# Tuning a helical minibinder against a Burkholderia KfrB domain

The target was a KfrB domain-containing protein from Burkholderia, and the sequence used may represent just one domain of it. Its site combined short strands with loops, mixing nonpolar side chains with histidines and charged groups.

Target: MATTKPQTTERPEPKTRSGHITHVTVANGSRNLDGPMPGRGERVTIHSLPPRGVPSGTYRLDTAAPAATKGGETYLGAIVHKDDRHVFQSVGSKVVRHDLDRFDAKKVPELGETRNISYLLGRARVQSLTRENEAER

Starting binder, 74 residues: MPSIAELLAKLSPRQRAEFEEFLRNVRRDIRIYVKFTGEEISEEELERRLERIEYALYREYRRYLRREARRAAQ

Structure prediction before any mutation:
Amino acid sequence: MATTKPQTTERPEPKTRSGHITHVTVANGSRNLDGPMPGRGERVTIHSLPPRGVPSGTYRLDTAAPAATKGGETYLGAIVHKDDRHVFQSVGSKVVRHDLDRFDAKKVPELGETRNISYLLGRARVQSLTRENEAER
Amino acid sequence: MPSIAELLAKLSPRQRAEFEEFLRNVRRDIRIYVKFTGEEISEEELERRLERIEYALYREYRRYLRREARRAAQ
Repeated sequence: MATTKPQTTERPEPKTRSGHITHVTVANGSRNLDGPMPGRGERVTIHSLPPRGVPSGTYRLDTAAPAATKGGETYLGAIVHKDDRHVFQSVGSKVVRHDLDRFDAKKVPELGETRNISYLLGRARVQSLTRENEAER
Repeated sequence: MPSIAELLAKLSPRQRAEFEEFLRNVRRDIRIYVKFTGEEISEEELERRLERIEYALYREYRRYLRREARRAAQ
């Protein structure tokens, strides 16, 4: 069997066990980690942290799409959340989930940084666009 | 003041099992986030913080349960 049957719509299956945090909300000087309470699904703030440079907004983690690692896709945006398995990046109006184990440990982007992330041979490349003359190479 | 275990005893067995699992996940997640956000904190202070978070979440859960009971009584 070349392909499997369990093909869902566009909603990705949750693969990560980052617990019950489904949203990150940055506002009023706080970065709030939000998730549902048991029994009713109501979202509450579980933990409040310093913003660490993450732009204001609400970032949905539980429906974040996994980054495409086989194409020439380039993902530009701020790093909005990290855990022990994933890096989450705001790209346009969506959140993209990158597998942490595809990065060189010394090259993992920091929370709040705005970076370009692309993949070469399944490995993440993190690039700075601080100078226009870098693009001429 | 009552321990979180004593407070959980006021829940039904099903509610308690669900909420205890929720709290275990919260503890794990908070420890991960504190570690990766670079906050320097002693293990003792982290445990006190976790306990405060658990009490706050319990209060929110009890508030929800009381609203549900009031709704059912109408």

Every structure and binding outcome here came from computational prediction, with nothing measured. Each mutant was made from the running best and compared with it. Residues belong to the binder unless labelled as the target's.

1. F36M changed a helix 2 phenylalanine that lay against target D83 and D84. Predicted binding was improved, and the substitution was kept. M36 touched target D83, while L57 gained contact with target I46. A flexible methionine may suit this acidic loop better than a rigid ring.

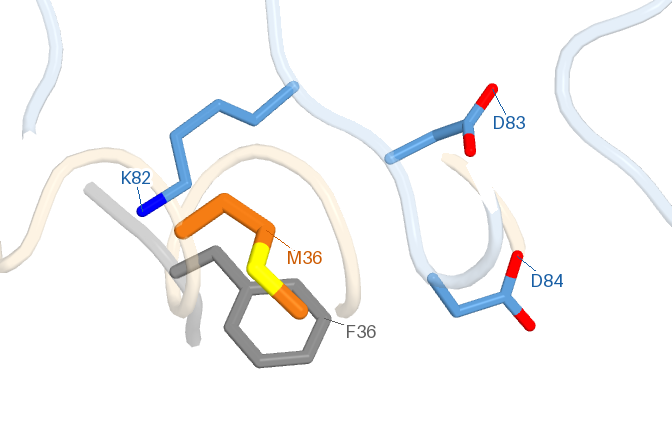
F36M beside target K82, D83 and D84, with the old side chain gray, the new one orange and target residues blue. Throughout, dashed lines are the polar contacts of just the one model drawn; only those that persist from model to model count as bonds in the text.

2. F22V replaced a helix 2 ring resting on target M37 and P38. Predicted affinity fell sharply, and the mutant could not be placed reliably on the target. Valine is probably too short to cover this nonpolar patch.

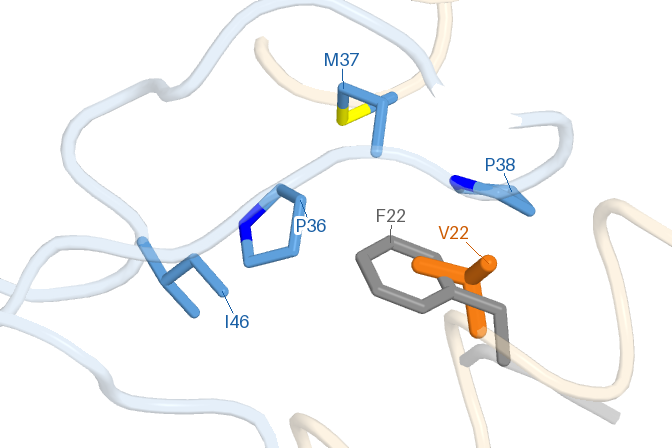
F22V laid onto the earlier design's pose, with target P36, M37, P38 and I46.

3. Y64Q altered a helix 3 tyrosine that touched target G39 and R40 and hydrogen-bonded to the G39 backbone. Predicted binding was essentially unchanged, so the running best stood. Q64 only grazed target M37 and E42, but F19 picked up target P38, perhaps compensating.

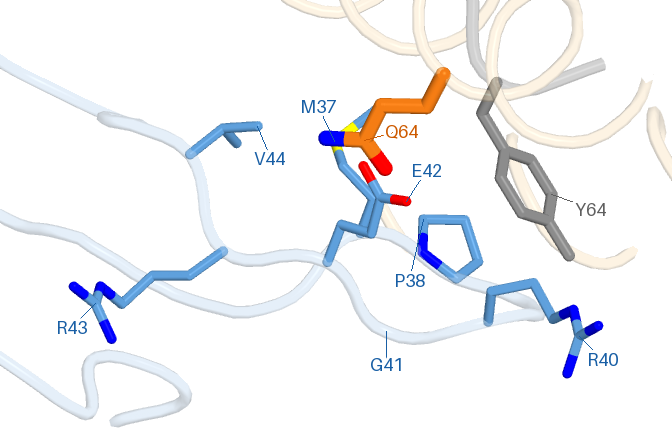
Y64Q near target M37, P38 and R40 through V44.

4. E60W exchanged a helix 3 glutamate that just brushed target M37. The mutant underperformed badly in silico. No dependable binding mode emerged, leaving it unclear whether the added bulk or the lost charge was responsible.

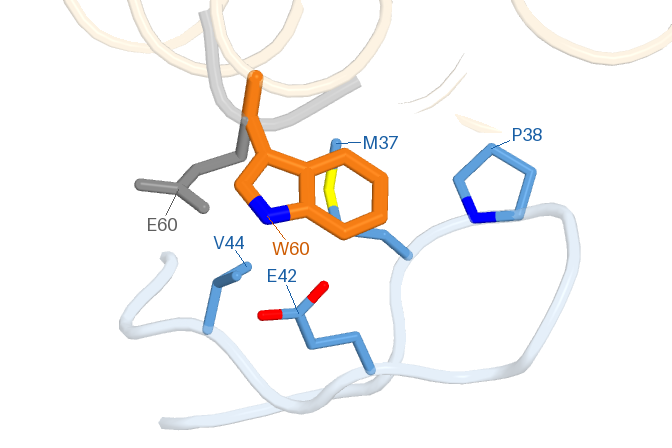
E60W with target M37, P38, E42 and V44.

5. N25D put a negative charge on helix 2, where asparagine lightly touched target H20. Predicted affinity decreased. D25 nevertheless lay against that histidine and hydrogen-bonded to it, so the contacts do not explain the loss.

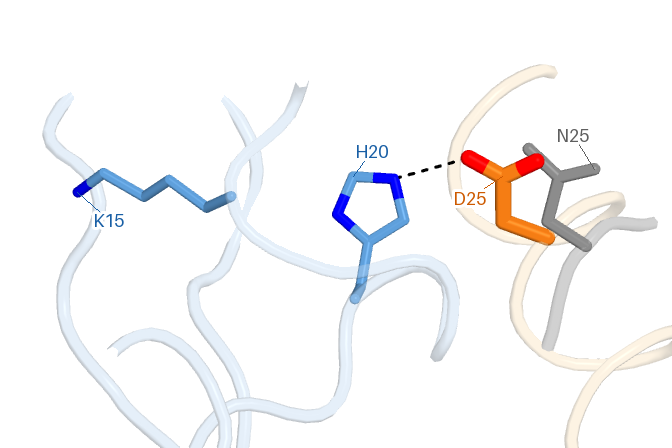
N25D alongside target K15 and H20.

6. E18T shortened a helix 2 residue on the fringe of target P38 and G39. This was computed to be unfavorable. T18 settled against target P38 and Y33 reached target D83, yet threonine's poor fit to helices may have outweighed these gains.

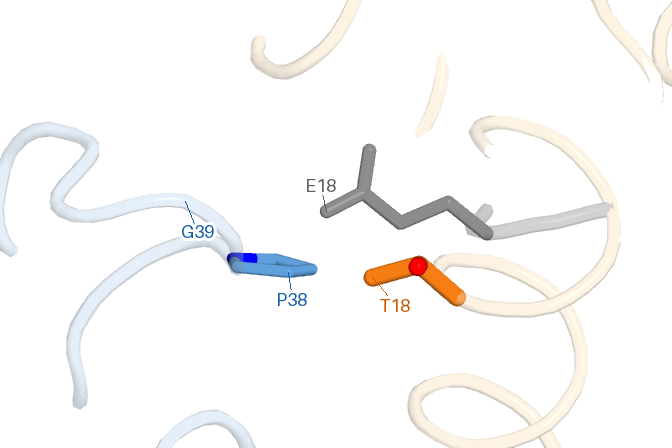
E18T next to target P38 and G39.

7. E60Q neutralized the glutamate that skimmed target M37, preserving its size. Predicted binding was reduced. Q60 made only faint contact with target M37 and V44. With tryptophan also disfavored, the negative charge itself may matter, although no salt bridge to the target accounted for it.

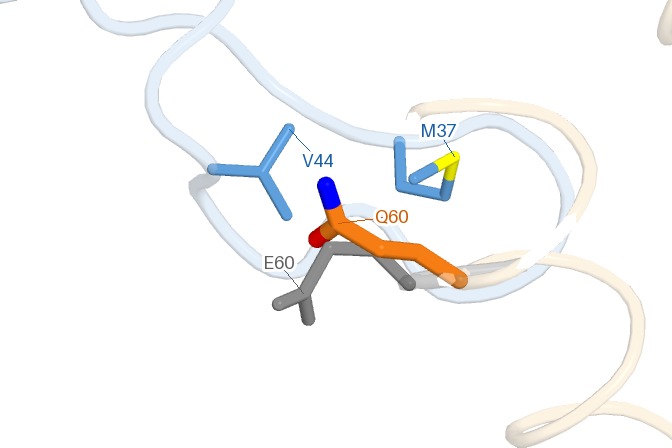
E60Q with target M37 and V44.

8. R28H replaced a helix 2 arginine that had no persistent contact with the target. The mutant outperformed in silico and became the running best. H28 made no lasting contact either, but E21 formed a salt bridge with target R17. In the starting design R28 had sat near that arginine, so removing its charge plausibly relieved repulsion.

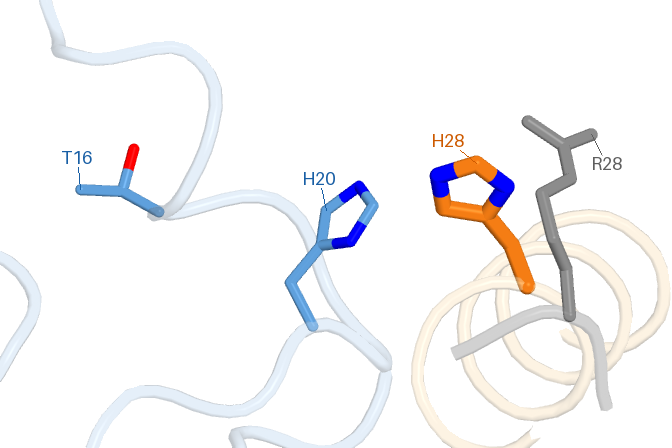
R28H in the vicinity of target T16 and H20.

9. Y33M/A56R changed both interface helices. Y33 on helix 2 had hydrogen-bonded to target R31 and touched target L33, L49 and H81, while A56 on helix 3 had no regular partner. Predicted affinity rose, and both substitutions were carried forward. M33 retained the target leucines, R56 hydrogen-bonded to the backbone of target T45 and I46, and I53 lost contact with target I46. Methionine suits a leucine surface and arginine can reach exposed strand carbonyls, but neither substitution was tested alone, so the credit cannot be divided.

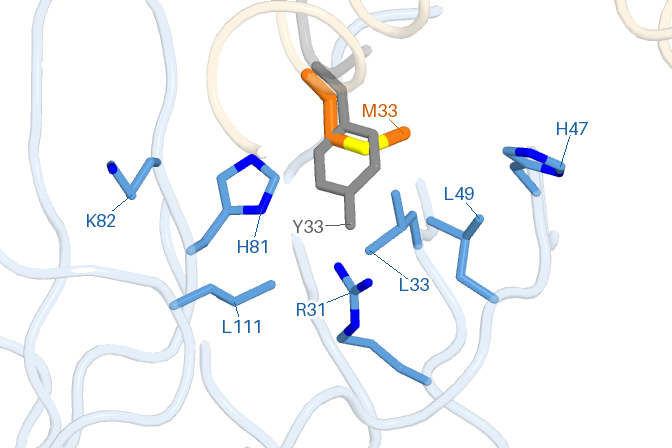
Y33M among target R31, L33, H47, L49, H81, K82 and L111.

10. E21P substituted a helix 2 glutamate that by now only brushed target R17. Predicted binding was greatly reduced. P21 did not engage the target, N25 lost its hydrogen bond to the target S18 backbone, and N25 and V26 left target G19. New contacts from F22 to target I46 and Y64 to target G39 did not make up for this. Losing the glutamate may have loosened the hold on this loop, with proline adding helix strain.

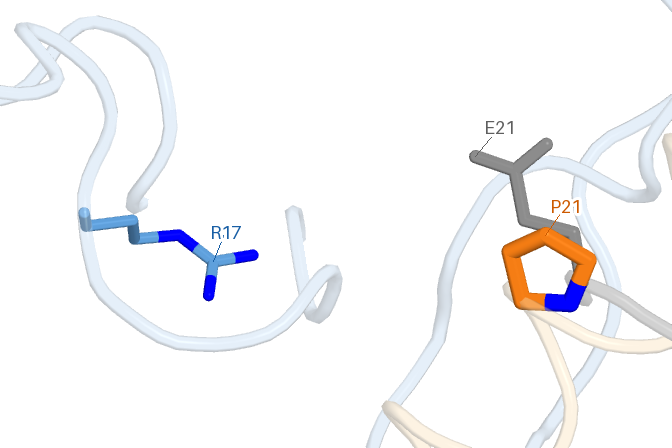
E21P opposite target R17.

11. E21P/N25F changed the glutamate near target R17 together with N25, which hydrogen-bonded to the target S18 backbone and touched target G19 and H20. The pair was computed to be strongly unfavorable. P21 had no partner and F25 leaned on target R17 and H20. Despite gains elsewhere, including M33 against target H81, F22 and V26 lost target G19. The ring evidently did not rescue the proline mutant.

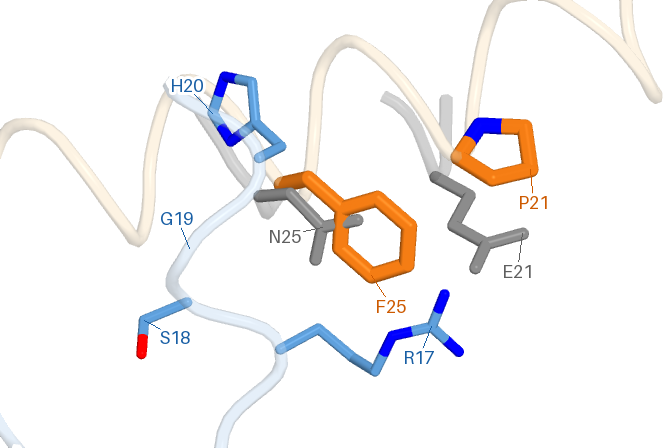
N25F and E21P beside target R17, S18, G19 and H20.

12. R56H/R71K replaced two helix 3 arginines: R56, bonded to the backbone of target T45 and I46, and R71, which stayed clear of the target. Predicted affinity decreased steeply. H56 kept only the bond to target T45, K71 remained unengaged, and F22 and N25 lost their hold on target S18. Histidine's shorter reach is the likelier cause, though the pairing leaves that unproven.

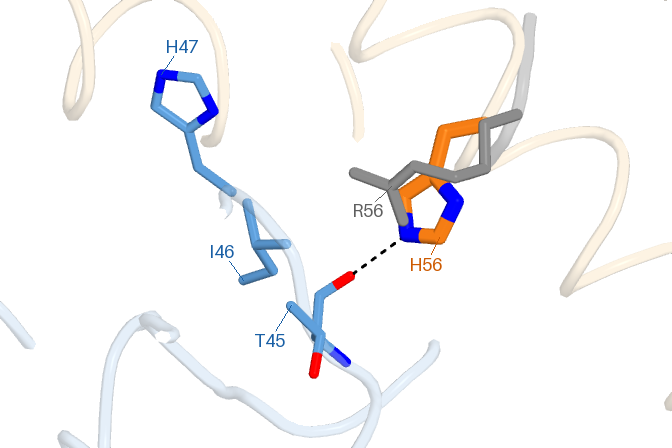
R56H along target T45, I46 and H47.

13. N25F, on its own, replaced the asparagine that bonded to the target S18 backbone and lay against target G19 and H20. Predicted affinity fell a long way. F25 touched target R17 and H20, while F22 traded target S18 and G19 for H20 and I46, and V26 lost target G19. Taken with N25D, this suggests a preference for a small neutral amide, which can donate a hydrogen bond where phenylalanine and charged aspartate cannot.

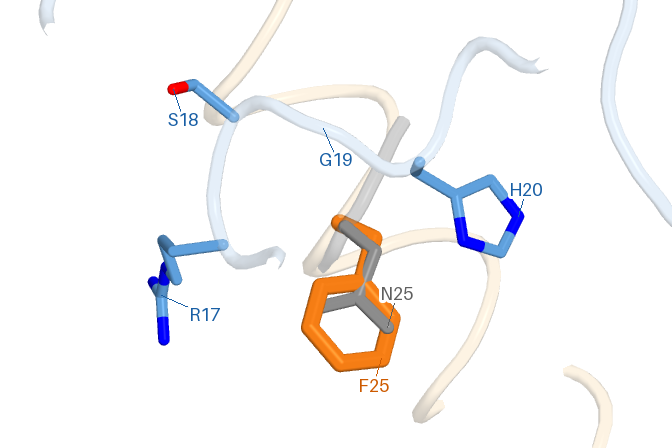
N25F facing target R17, S18, G19 and H20.

14. Y64Q was tried again, with the tyrosine now hydrogen-bonded to the target R40 backbone and resting on target E42. The mutant underperformed by a wide margin in silico. Q64 touched target M37 and G41 and bonded to the target E42 backbone, but the binder shifted, and F22, N25 and V26 lost contacts along target S18 to H20. Since the same substitution had been neutral earlier, the tyrosine's value seems to depend on the surrounding interface.

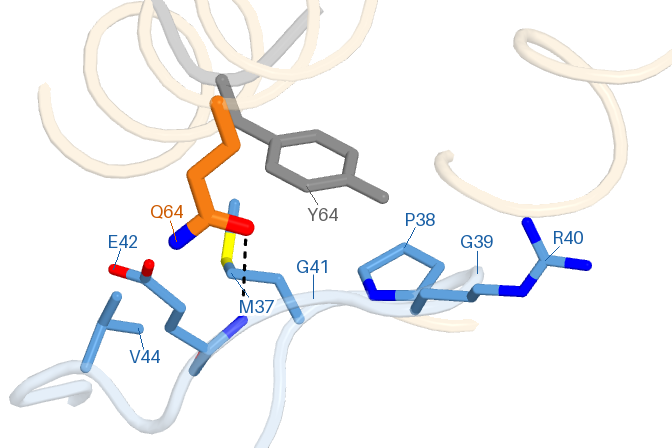
Y64Q with target M37, P38 through E42, and V44.

15. E60I put a branched nonpolar residue in place of the glutamate, which now rested against target V44. Predicted binding was severely reduced. I60 hardly reached target M37 and V44, and F22 and N25 slipped from target S18. Every replacement tried here had removed the charge, again suggesting a role for the acid, perhaps in steadying the binder's own helix.

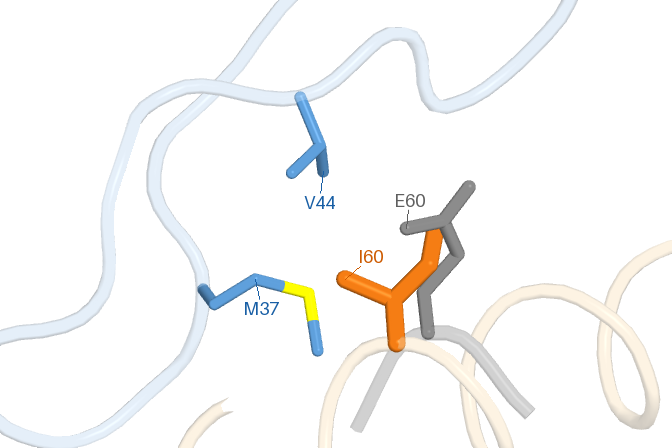
E60I close to target M37 and V44.

16. E21P/R24A combined two helix 2 substitutions, at the glutamate grazing target R17 and at an arginine with no stable target partner. Predicted affinity decreased markedly. Neither new residue engaged the target. E18 gained target P38 and a bond to the G39 backbone, but F22 and N25 left target G19. E21P alone had caused a large loss, so little can be inferred about R24A.

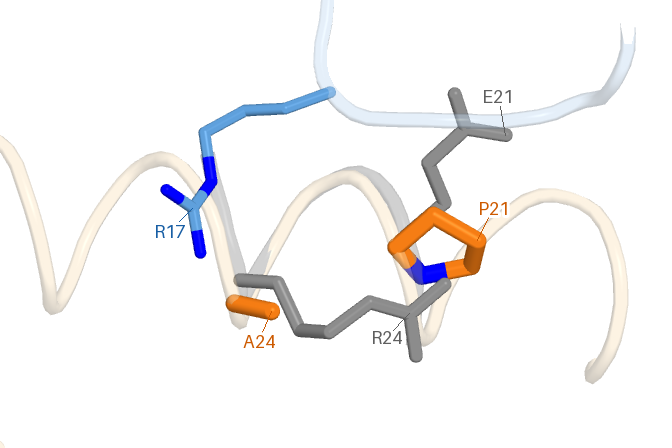
E21P and R24A, with target R17.

17. E21Y placed an aromatic ring where the glutamate made light contact with target R17. It was computed to be highly unfavorable. Y21 merely skimmed target E13, F22 exchanged target S18 and G19 for I46, and N25 lost its bond to the target S18 backbone. Tyrosine does not break helices as proline does, so their shared failure points toward the missing acid near target R17.

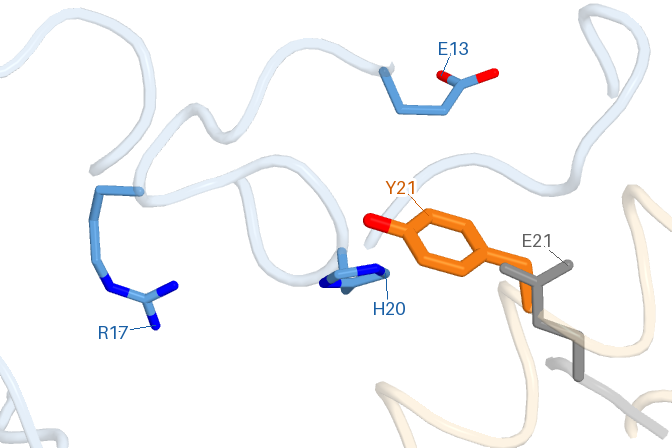
E21Y with target E13, R17 and H20.

The best design overall was the mutant from step 9, carrying R28H/Y33M/F36M/A56R. Its predicted binding was greatly improved over the start, and its interface was modelled with confidence.

Final binder: MPSIAELLAKLSPRQRAEFEEFLRNVRHDIRIMVKMTGEEISEEELERRLERIEYRLYREYRRYLRREARRAAQ

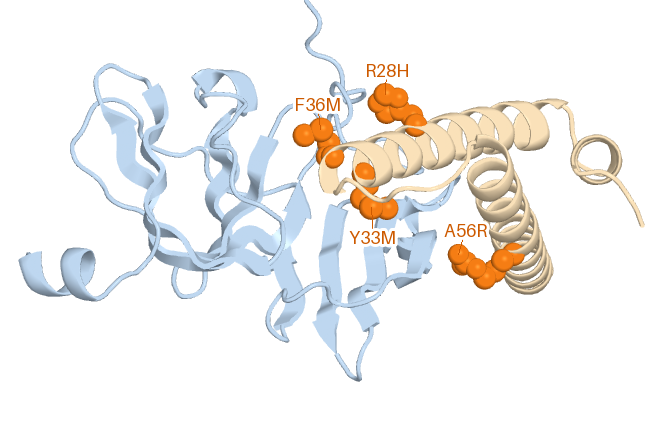
The whole final complex, with the target pale blue, the binder pale orange and side chains that differ from the start as orange spheres.

On helix 2, the predictions favor a large nonpolar ring at 22 over target M37 and P38, a neutral amide at 25 for the target S18 backbone, and glutamate at 21, without arginine at 28, near target R17. Flexible methionine is favored at 36 by the target's K82 to D84 stretch. In the final model, V26 and I30 also covered target I46, and D29 hydrogen-bonded to target H20, although these positions were never varied.

On helix 3, they favor arginine at 56 for the backbone of target T45 and I46, a gain shared with methionine at 33 against target L33 and L49. They also favor keeping glutamate at 60 and, in the final interface, tyrosine at 64. Y61 against target M37 and P38, and the salt bridge from R67 to target E42, contributed contacts but went untested.

The substitutions to avoid, by these predictions, are those that shrink 22, remove the acid at 21 or 60, add charge or bulk at 25, or put threonine at 18. New contacts alone were a poor guide: many of the largest predicted losses gained some while giving up the target's S18 to H20 loop.